User: The target is dynein light chain roadblock from Bacillariophyta.

Target sequence: MSTSISANNASSGGNNESTVSSEVEETMSRIRSHKGVEGVIIMNKEGSTIQSTLSEEQTLIHSALLSQLATKASSLVETIDMNDELTFLRIRSRNREIMIAPDKEFLLVVIQNPNATE

Starting minibinder sequence: MTLEELFDLVAELLAGQEYLEVEVITRKGRVLRAYAPGFNPENYPPKVKGLQEDMIDFLRKVLGQ

Predicted starting complex, target first:
Amino acid sequence: MSTSISANNASSGGNNESTVSSEVEETMSRIRSHKGVEGVIIMNKEGSTIQSTLSEEQTLIHSALLSQLATKASSLVETIDMNDELTFLRIRSRNREIMIAPDKEFLLVVIQNPNATE
Amino acid sequence: MTLEELFDLVAELLAGQEYLEVEVITRKGRVLRAYAPGFNPENYPPKVKGLQEDMIDFLRKVLGQ
Repeated sequence: MSTSISANNASSGGNNESTVSSEVEETMSRIRSHKGVEGVIIMNKEGSTIQSTLSEEQTLIHSALLSQLATKASSLVETIDMNDELTFLRIRSRNREIMIAPDKEFLLVVIQNPNATE
Repeated sequence: MTLEELFDLVAELLAGQEYLEVEVITRKGRVLRAYAPGFNPENYPPKVKGLQEDMIDFLRKVLGQ
């Protein structure tokens, strides 16, 4: 298995030697264990999907919209202070919350129902 | 771009959403919030615990930044 998010299906049936792959799975599980989480997307800054828990159709819709929003929010922060950086963008409506955490190369997106019990 | 312009863009893209909040958090600790008219976050507290921290941790420790 390669060290990317892509599976290493060309080698053994075991895994995978990458510590990055193991840490990714553990942390992804922690994120998905929060109540009400309905989707998780990892994409690059251009909106290309690396990994997603959503259908292909929903992933394309979200990645196109949310990468644009993240870029705009980053520009807002730079306008306020050129030495500051966006770390978190949260968009909430009554039954849906979209959280975007940008990085130098990637965006992490989580979609959650904030009204979920427990 | 201003916070109002970001809010308007979000509202346009999520047309039909009731009770809208947009929040921007920065590395220097700035927190910027905009709300739709009539939205009061005290009436709609999120039930999320620690999710922002787990998301940032994932990016910084696992994806390399």

Expert: Every structure and binding verdict here is a computed prediction, with no experiment behind it.

User: Will L13P+L14F let the binder engage the target more strongly?

Expert: No, about as strongly, by prediction. In the binder's first helix, Leu13 rests against target Leu65 and Leu69, while proline reaches only Leu65. Binder Leu9 also loses Leu69. Loop position 14 merely grazes the target with either side chain. The starting design remains the incumbent, the best so far.

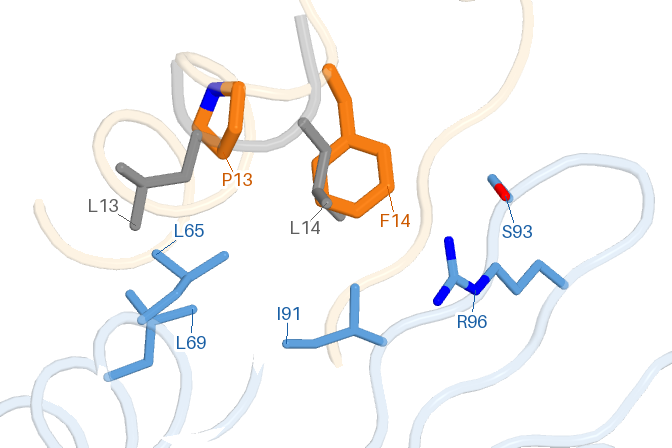
L13P+L14F near target Leu65, Leu69, Ile91 and Ser93, with old side chains gray, new ones orange and target residues blue. Only one of the repeated predictions is pictured each time, with dashes for its possible hydrogen bonds; the text goes by what most predictions agree on, which may be fewer bonds.

User: Does L6V make a better or a worse binder?

Expert: Neither; predicted binding stays comparable. This first-helix position moves from target Ala73 to Leu69 and Lys72. Binder Phe7 and Leu13 gain packing as Leu3 and Leu9 lose it, suggesting an even trade.

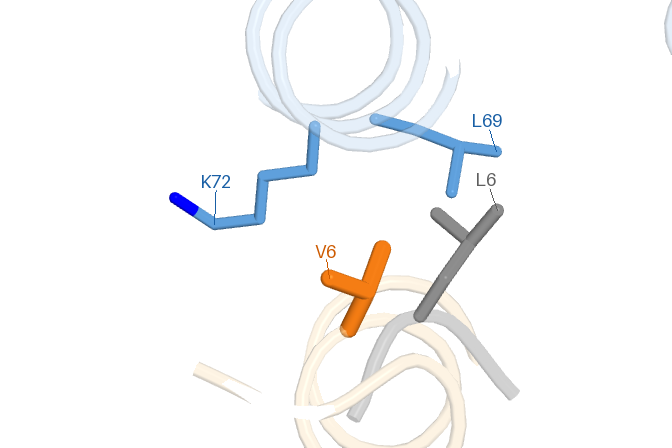
L6V beside target Leu69 and Lys72, with the old binder superposed on the new pose.

User: Does L20I damage the interface?

Expert: No, binding is expected to hold. In the binder's first strand, leucine only brushes target Ile91 and Arg92, and isoleucine brushes Arg92, so little packing seems at stake.

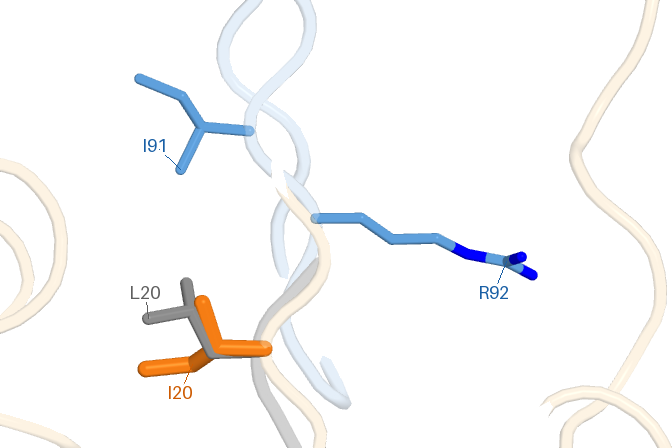
L20I near target Ile91 and Arg92.

User: Would the L3I variant be preferred over the incumbent?

Expert: Yes, it is predicted to bind better and becomes the incumbent. Both side chains reach from the first helix to target Leu76. Elsewhere, binder Val24 gains target Leu86, while binder Leu13 loses target Leu65. Isoleucine's branching may seat the helix differently, but the contacts give no clear explanation.

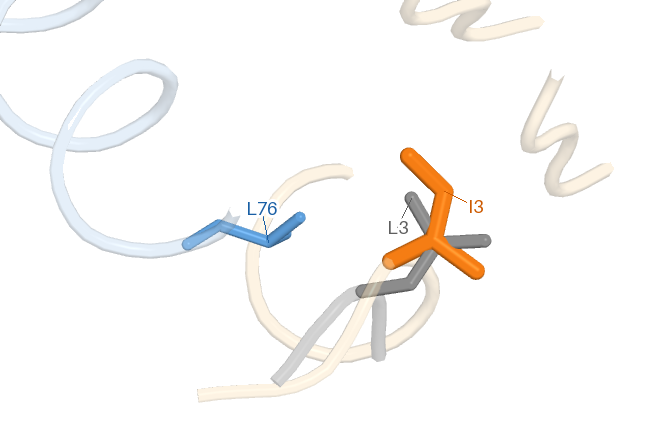
L3I beside target Leu76.

User: Would the L20V variant outcompete the incumbent?

Expert: No, the prediction is that it would lose. In this incumbent, Leu20 makes a backbone hydrogen bond with target Arg92 and lies against Ser93. The smaller valine keeps both and adds packing against Arg92. Binder Gln17 loses its packing with target Ser93, but binder Glu18 gains a salt bridge to target Arg94, leaving the decline unexplained.

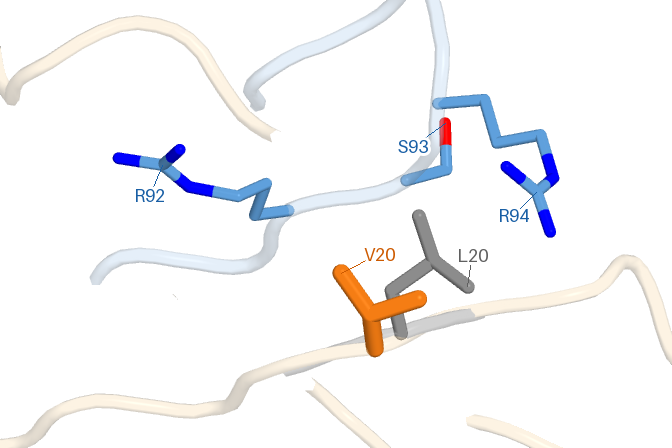
L20V alongside target Arg92, Ser93 and Arg94.

User: Classify K47D+D54Y as affinity-enhancing, affinity-reducing or neutral.

Expert: Affinity-reducing, as modelled. Asp54, in the binder's second helix, forms a salt bridge with target Arg30 and a hydrogen bond with His34. Tyrosine exchanges these for packing against Thr27, Arg30 and Ile31. The loop replacement K47D removes a positive charge near target Arg90, which ought to help, so the lost polar bonds are the likelier cause, though neither replacement is tested alone.

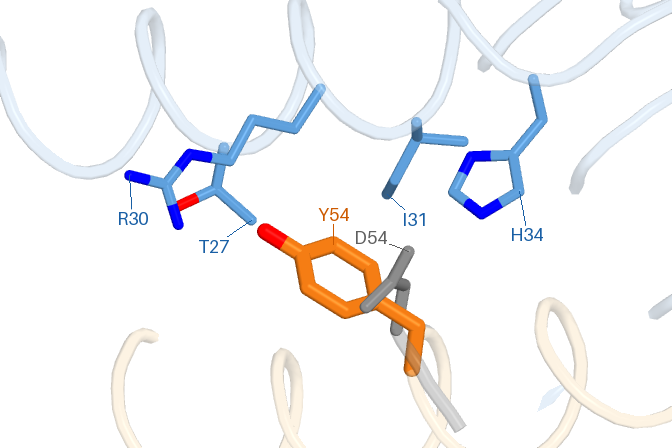
D54Y among target Thr27, Arg30, Ile31 and His34.

User: Will K28N let the binder engage the target more strongly?

Expert: No, predicted strength is about the same. Asparagine in this loop gives up lysine's salt bridge to target Asp81 and contact with Asn83, but retains packing and a backbone hydrogen bond with Asp84. That salt bridge appears dispensable.

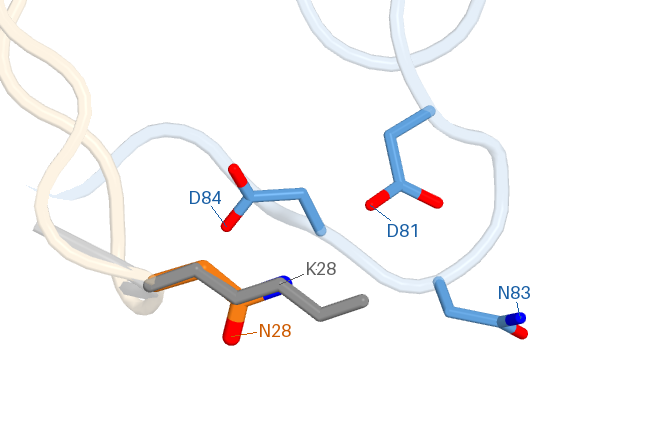
K28N near target Asp81, Asn83 and Asp84.

User: Is the binder better or worse with V62W?

Expert: Neither; it is modelled as comparable. Near the end of the second helix, valine touches target Glu23 and Val24. Tryptophan keeps Val24 and extends to Ile42, Ile50 and Phe106, yet the wider hydrophobic contact brings no evident advantage.

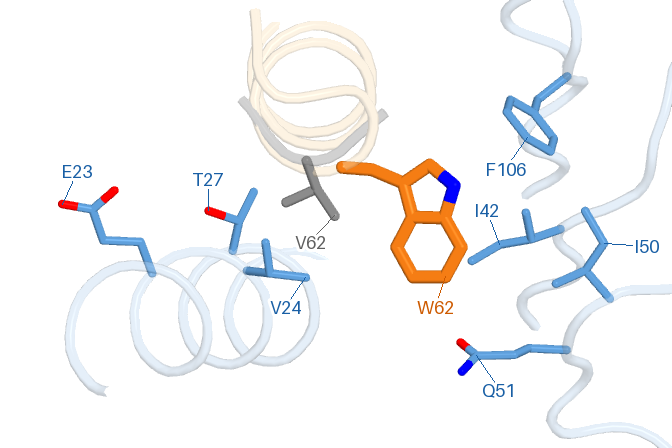
V62W with target Glu23, Val24, Ile42, Ile50 and Phe106.

User: Does L51Y damage the interface?

Expert: Yes, binding is predicted to suffer. Both second-helix side chains sit against target His34, Met99 and Val110, but with tyrosine, binder Asp54 loses its hydrogen bond to His34. The larger, more polar ring may fit this site poorly and disturb its neighbor.

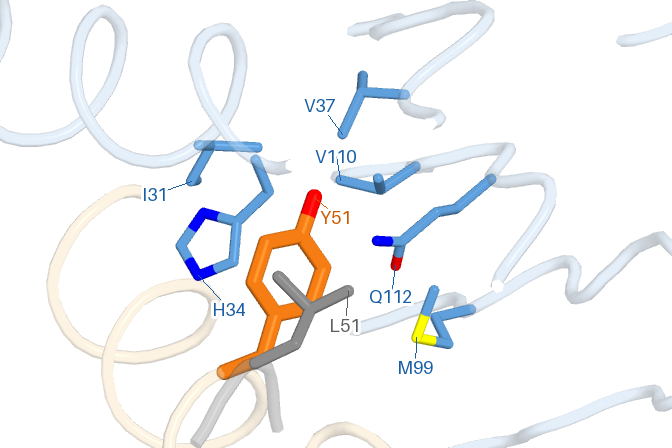
L51Y among target Ile31, His34, Met99 and Val110.

User: Would V48D+L59A be preferred over the incumbent?

Expert: Yes, computed binding is better, and both replacements join L3I in the incumbent. In the binder's loop, Val48 simply touches target Gln112, whereas aspartate hydrogen-bonds to it. In the second helix, Ala59 keeps target Ala101 but gives up leucine's contacts with Asp103 and Leu108. A polar partner may suit Gln112, or alanine may ease crowding; their contributions cannot be separated.

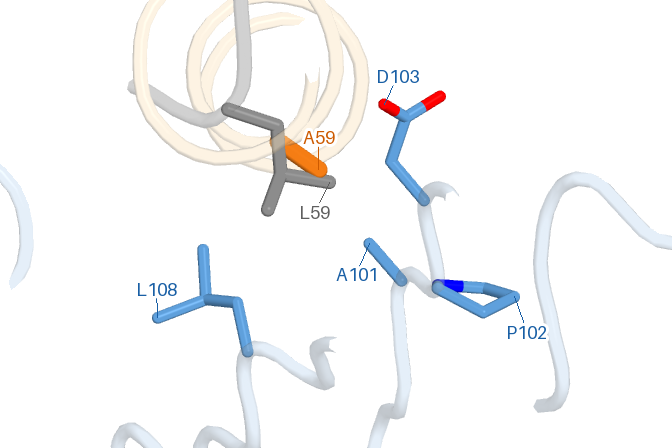
L59A near target Ala101, Asp103 and Leu108.

User: Would K28N+G50N outcompete the incumbent?

Expert: Plausibly not; the predictions look evenly matched. Binder Asn28 again sacrifices the salt bridge to target Asp81 while holding Asp84. Second-helix position 50 only skims target His34, as glycine or asparagine.

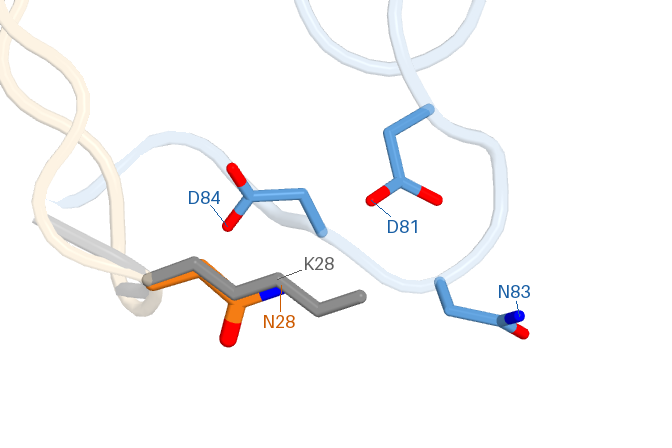
K28N beside target Asp81, Asn83 and Asp84.

User: Is L51K+R60K affinity-enhancing, affinity-reducing or neutral?

Expert: Strongly affinity-reducing, by prediction. Binder Leu51 nestles among target Ile31, His34, Met99, Val110 and Gln112, while lysine finds no lasting contact. Further along the helix, position 60 moves from the fringe of target Asp103 to Phe88, suggesting a changed pose. The cost of burying a charge in a largely hydrophobic site probably drives this, although L51K is not isolated.

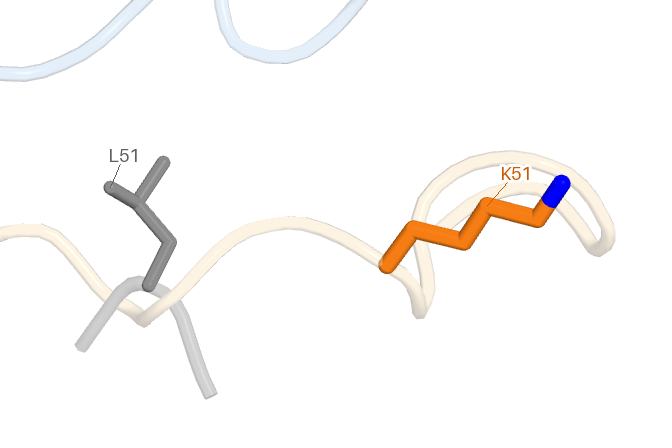
L51K, with the old binder superposed on the new pose and no target residue near enough to draw.

User: Will L14F+L63K let the binder engage the target more strongly?

Expert: No, less strongly in the prediction. Binder Phe14 keeps leucine's contacts with target Leu65, Leu66 and Leu69 and adds Ile98. In the second helix, however, Leu63 covers target Phe106 and Leu108, whereas lysine hardly reaches Asp103. Losing that hydrophobic cover plausibly outweighs any gain in the loop.

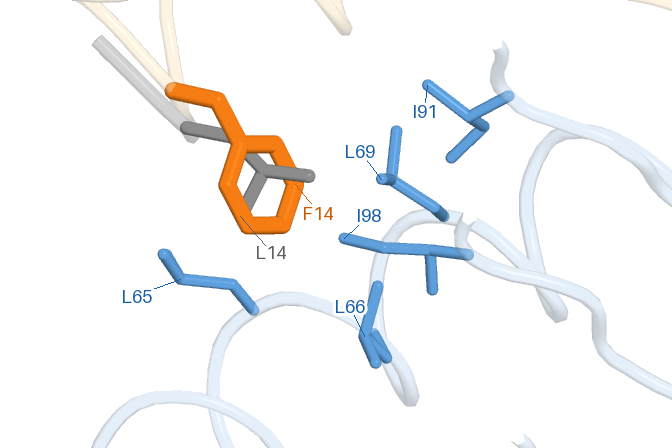
L14F among target Leu65, Leu66, Leu69 and Ile98.

User: Does E21D+Q52R make a better or a worse binder?

Expert: A worse binder, as computed. Binder Asp21 keeps its backbone pairing with target Arg92 and adds a salt bridge to Arg90, but its strand neighbor Leu20 loses a backbone bond to Arg92. In the second helix, Arg52 still touches target Phe88, yet forfeits glutamine's hydrogen bond to Arg90. Either loss could matter.

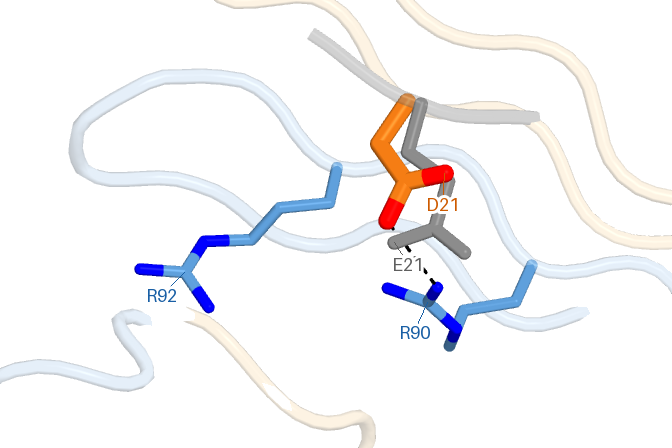
E21D beside target Arg90 and Arg92.

User: Does M55I+F58M damage the interface?

Expert: No, predicted binding holds. In the second helix, Ile55 retains target Phe88, Met99, Leu108 and Val110, losing Ile100 and Ala101. Binder Met58 keeps target Thr27 and trades Ile42 and Leu108 for Arg30 and Ile31. This surface seems to accept several hydrophobic shapes.

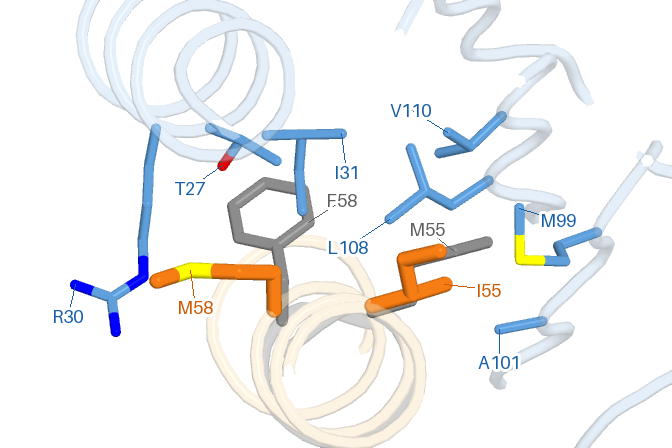
M55I+F58M with target Thr27, Arg30, Ile31, Met99, Leu108 and Val110.

User: Would I56K be preferred over the incumbent?

Expert: No; neither is expected to bind better. Isoleucine in the second helix touches target Thr87 and Phe88, and lysine keeps Phe88. Its carbon chain may supply the packing while its charge stays in water.

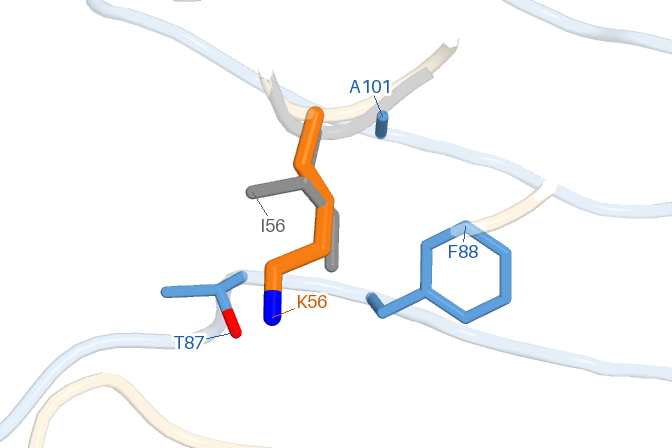
I56K near target Thr87, Phe88 and Ala101.

User: Would V22L+F58H outcompete the incumbent?

Expert: No, it is predicted to lose. In the first strand, Leu22 firms up valine's glancing contact with target Leu89. Binder His58 keeps target Thr27 but leaves Ile42 and Leu108 for Arg30 and Ile31. Methionine makes the same shift in a neutral variant, so histidine's polarity or the extra bulk at position 22 is a likelier cause.

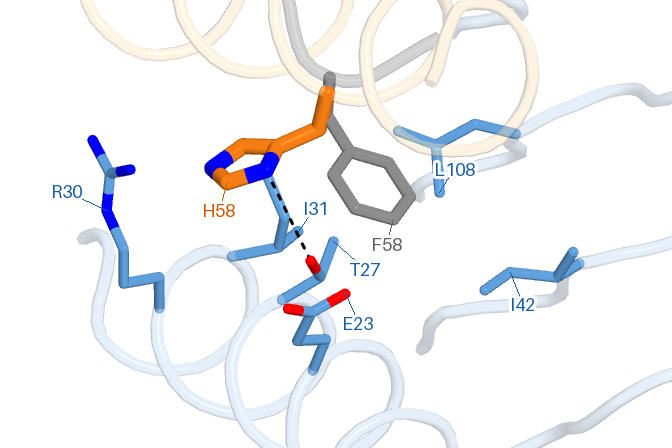
F58H among target Thr27, Arg30, Ile31, Ile42 and Leu108.

User: Classify L9I+Y19T as affinity-enhancing, affinity-reducing or neutral.

Expert: Affinity-enhancing in the prediction, so both enter the incumbent. In the first helix, Ile9 keeps target Lys72 but loses Leu69. In the loop, Thr19 gives up tyrosine's packing against target Ile91 and Ser93. Meanwhile, binder Leu14 gains target Ile91, binder Leu6 gains target Lys72, and binder Glu18 pairs its backbone with target Arg94. Removing the ring may let the loop settle closer, though neither replacement can be credited alone.

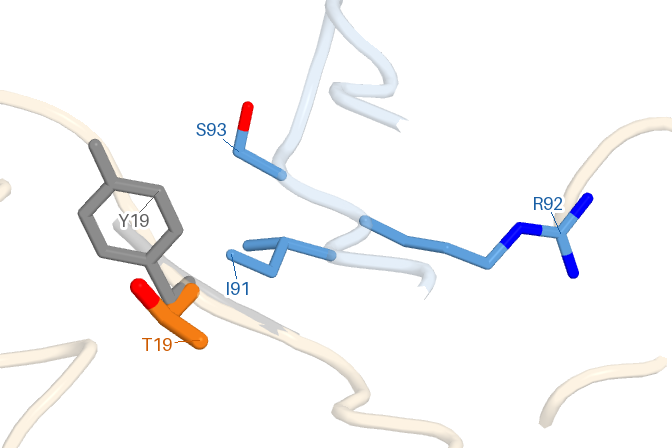
Y19T near target Ile91, Arg92 and Ser93.

User: Will I56L+F58M let the binder engage the target more strongly?

Expert: No, about as strongly, as modelled. Binder Leu56 preserves the contacts with target Thr87 and Phe88. Binder Met58 retains target Thr27, Ile31 and Leu108 but loses Ile42. Both remain hydrophobic, which apparently suffices.

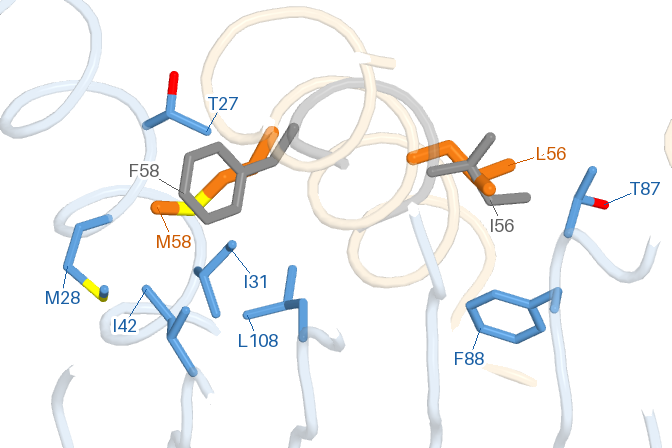
I56L+F58M with target Thr27, Ile31, Ile42, Thr87, Phe88 and Leu108.

User: Which design is best overall?

Expert: The one carrying L3I+L9I+Y19T+V48D+L59A. It is predicted to bind far better than the start, with a confidently modelled interface.

Its sequence: MTIEELFDIVAELLAGQETLEVEVITRKGRVLRAYAPGFNPENYPPKDKGLQEDMIDFARKVLGQ

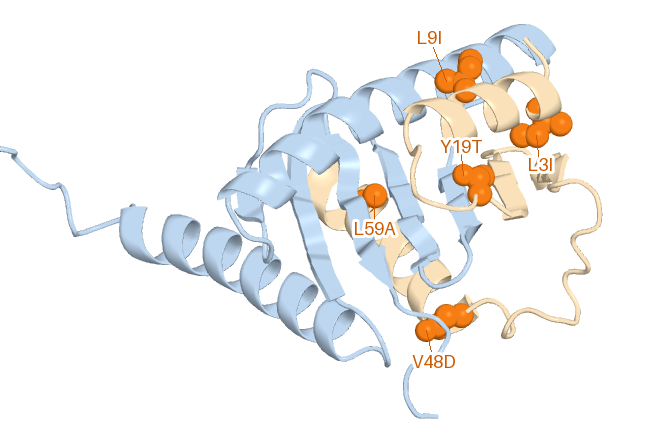
The final complex, with the target pale blue, the binder pale orange and side chains differing from the start as orange spheres.

User: What does this target want from a binder?

Expert: The predictions favor a paired strand flanked by hydrophobic helices. Binder Glu18, Leu20, Glu21, Glu23 and Ile25 make backbone bonds along target Thr87 to Arg94, with Glu21 and Glu23 also complementing the target's Arg92 and Arg90. Binder Arg27 and Arg30 meet the acidic target loop containing Asp81, Asp84 and Glu85.

On one side, aliphatic residues at binder positions 3, 6, 9, 10, 13 and 14 cover the target helix from Leu65 to Leu76, with isoleucine preferred to leucine at 3. On the other, the predictions favor binder Leu51 and hydrophobic side chains at 55, 58 and 63 against target Ile31, Met99, Phe106, Leu108 and Val110. Around them, binder Asp48, Gln52 and Asp54 offer hydrogen bonds to target Gln112, Arg90 and His34, respectively. Smaller residues at binder positions 19 and 59 are favored, each as part of a pair.

The predictions argue against tyrosine at binder position 51 and valine at 20. Paired replacements also caution against lysine at 63 and especially 51, histidine at 58, and losing the polar bonds at 52 and 54. More contact alone does not ensure better predicted binding.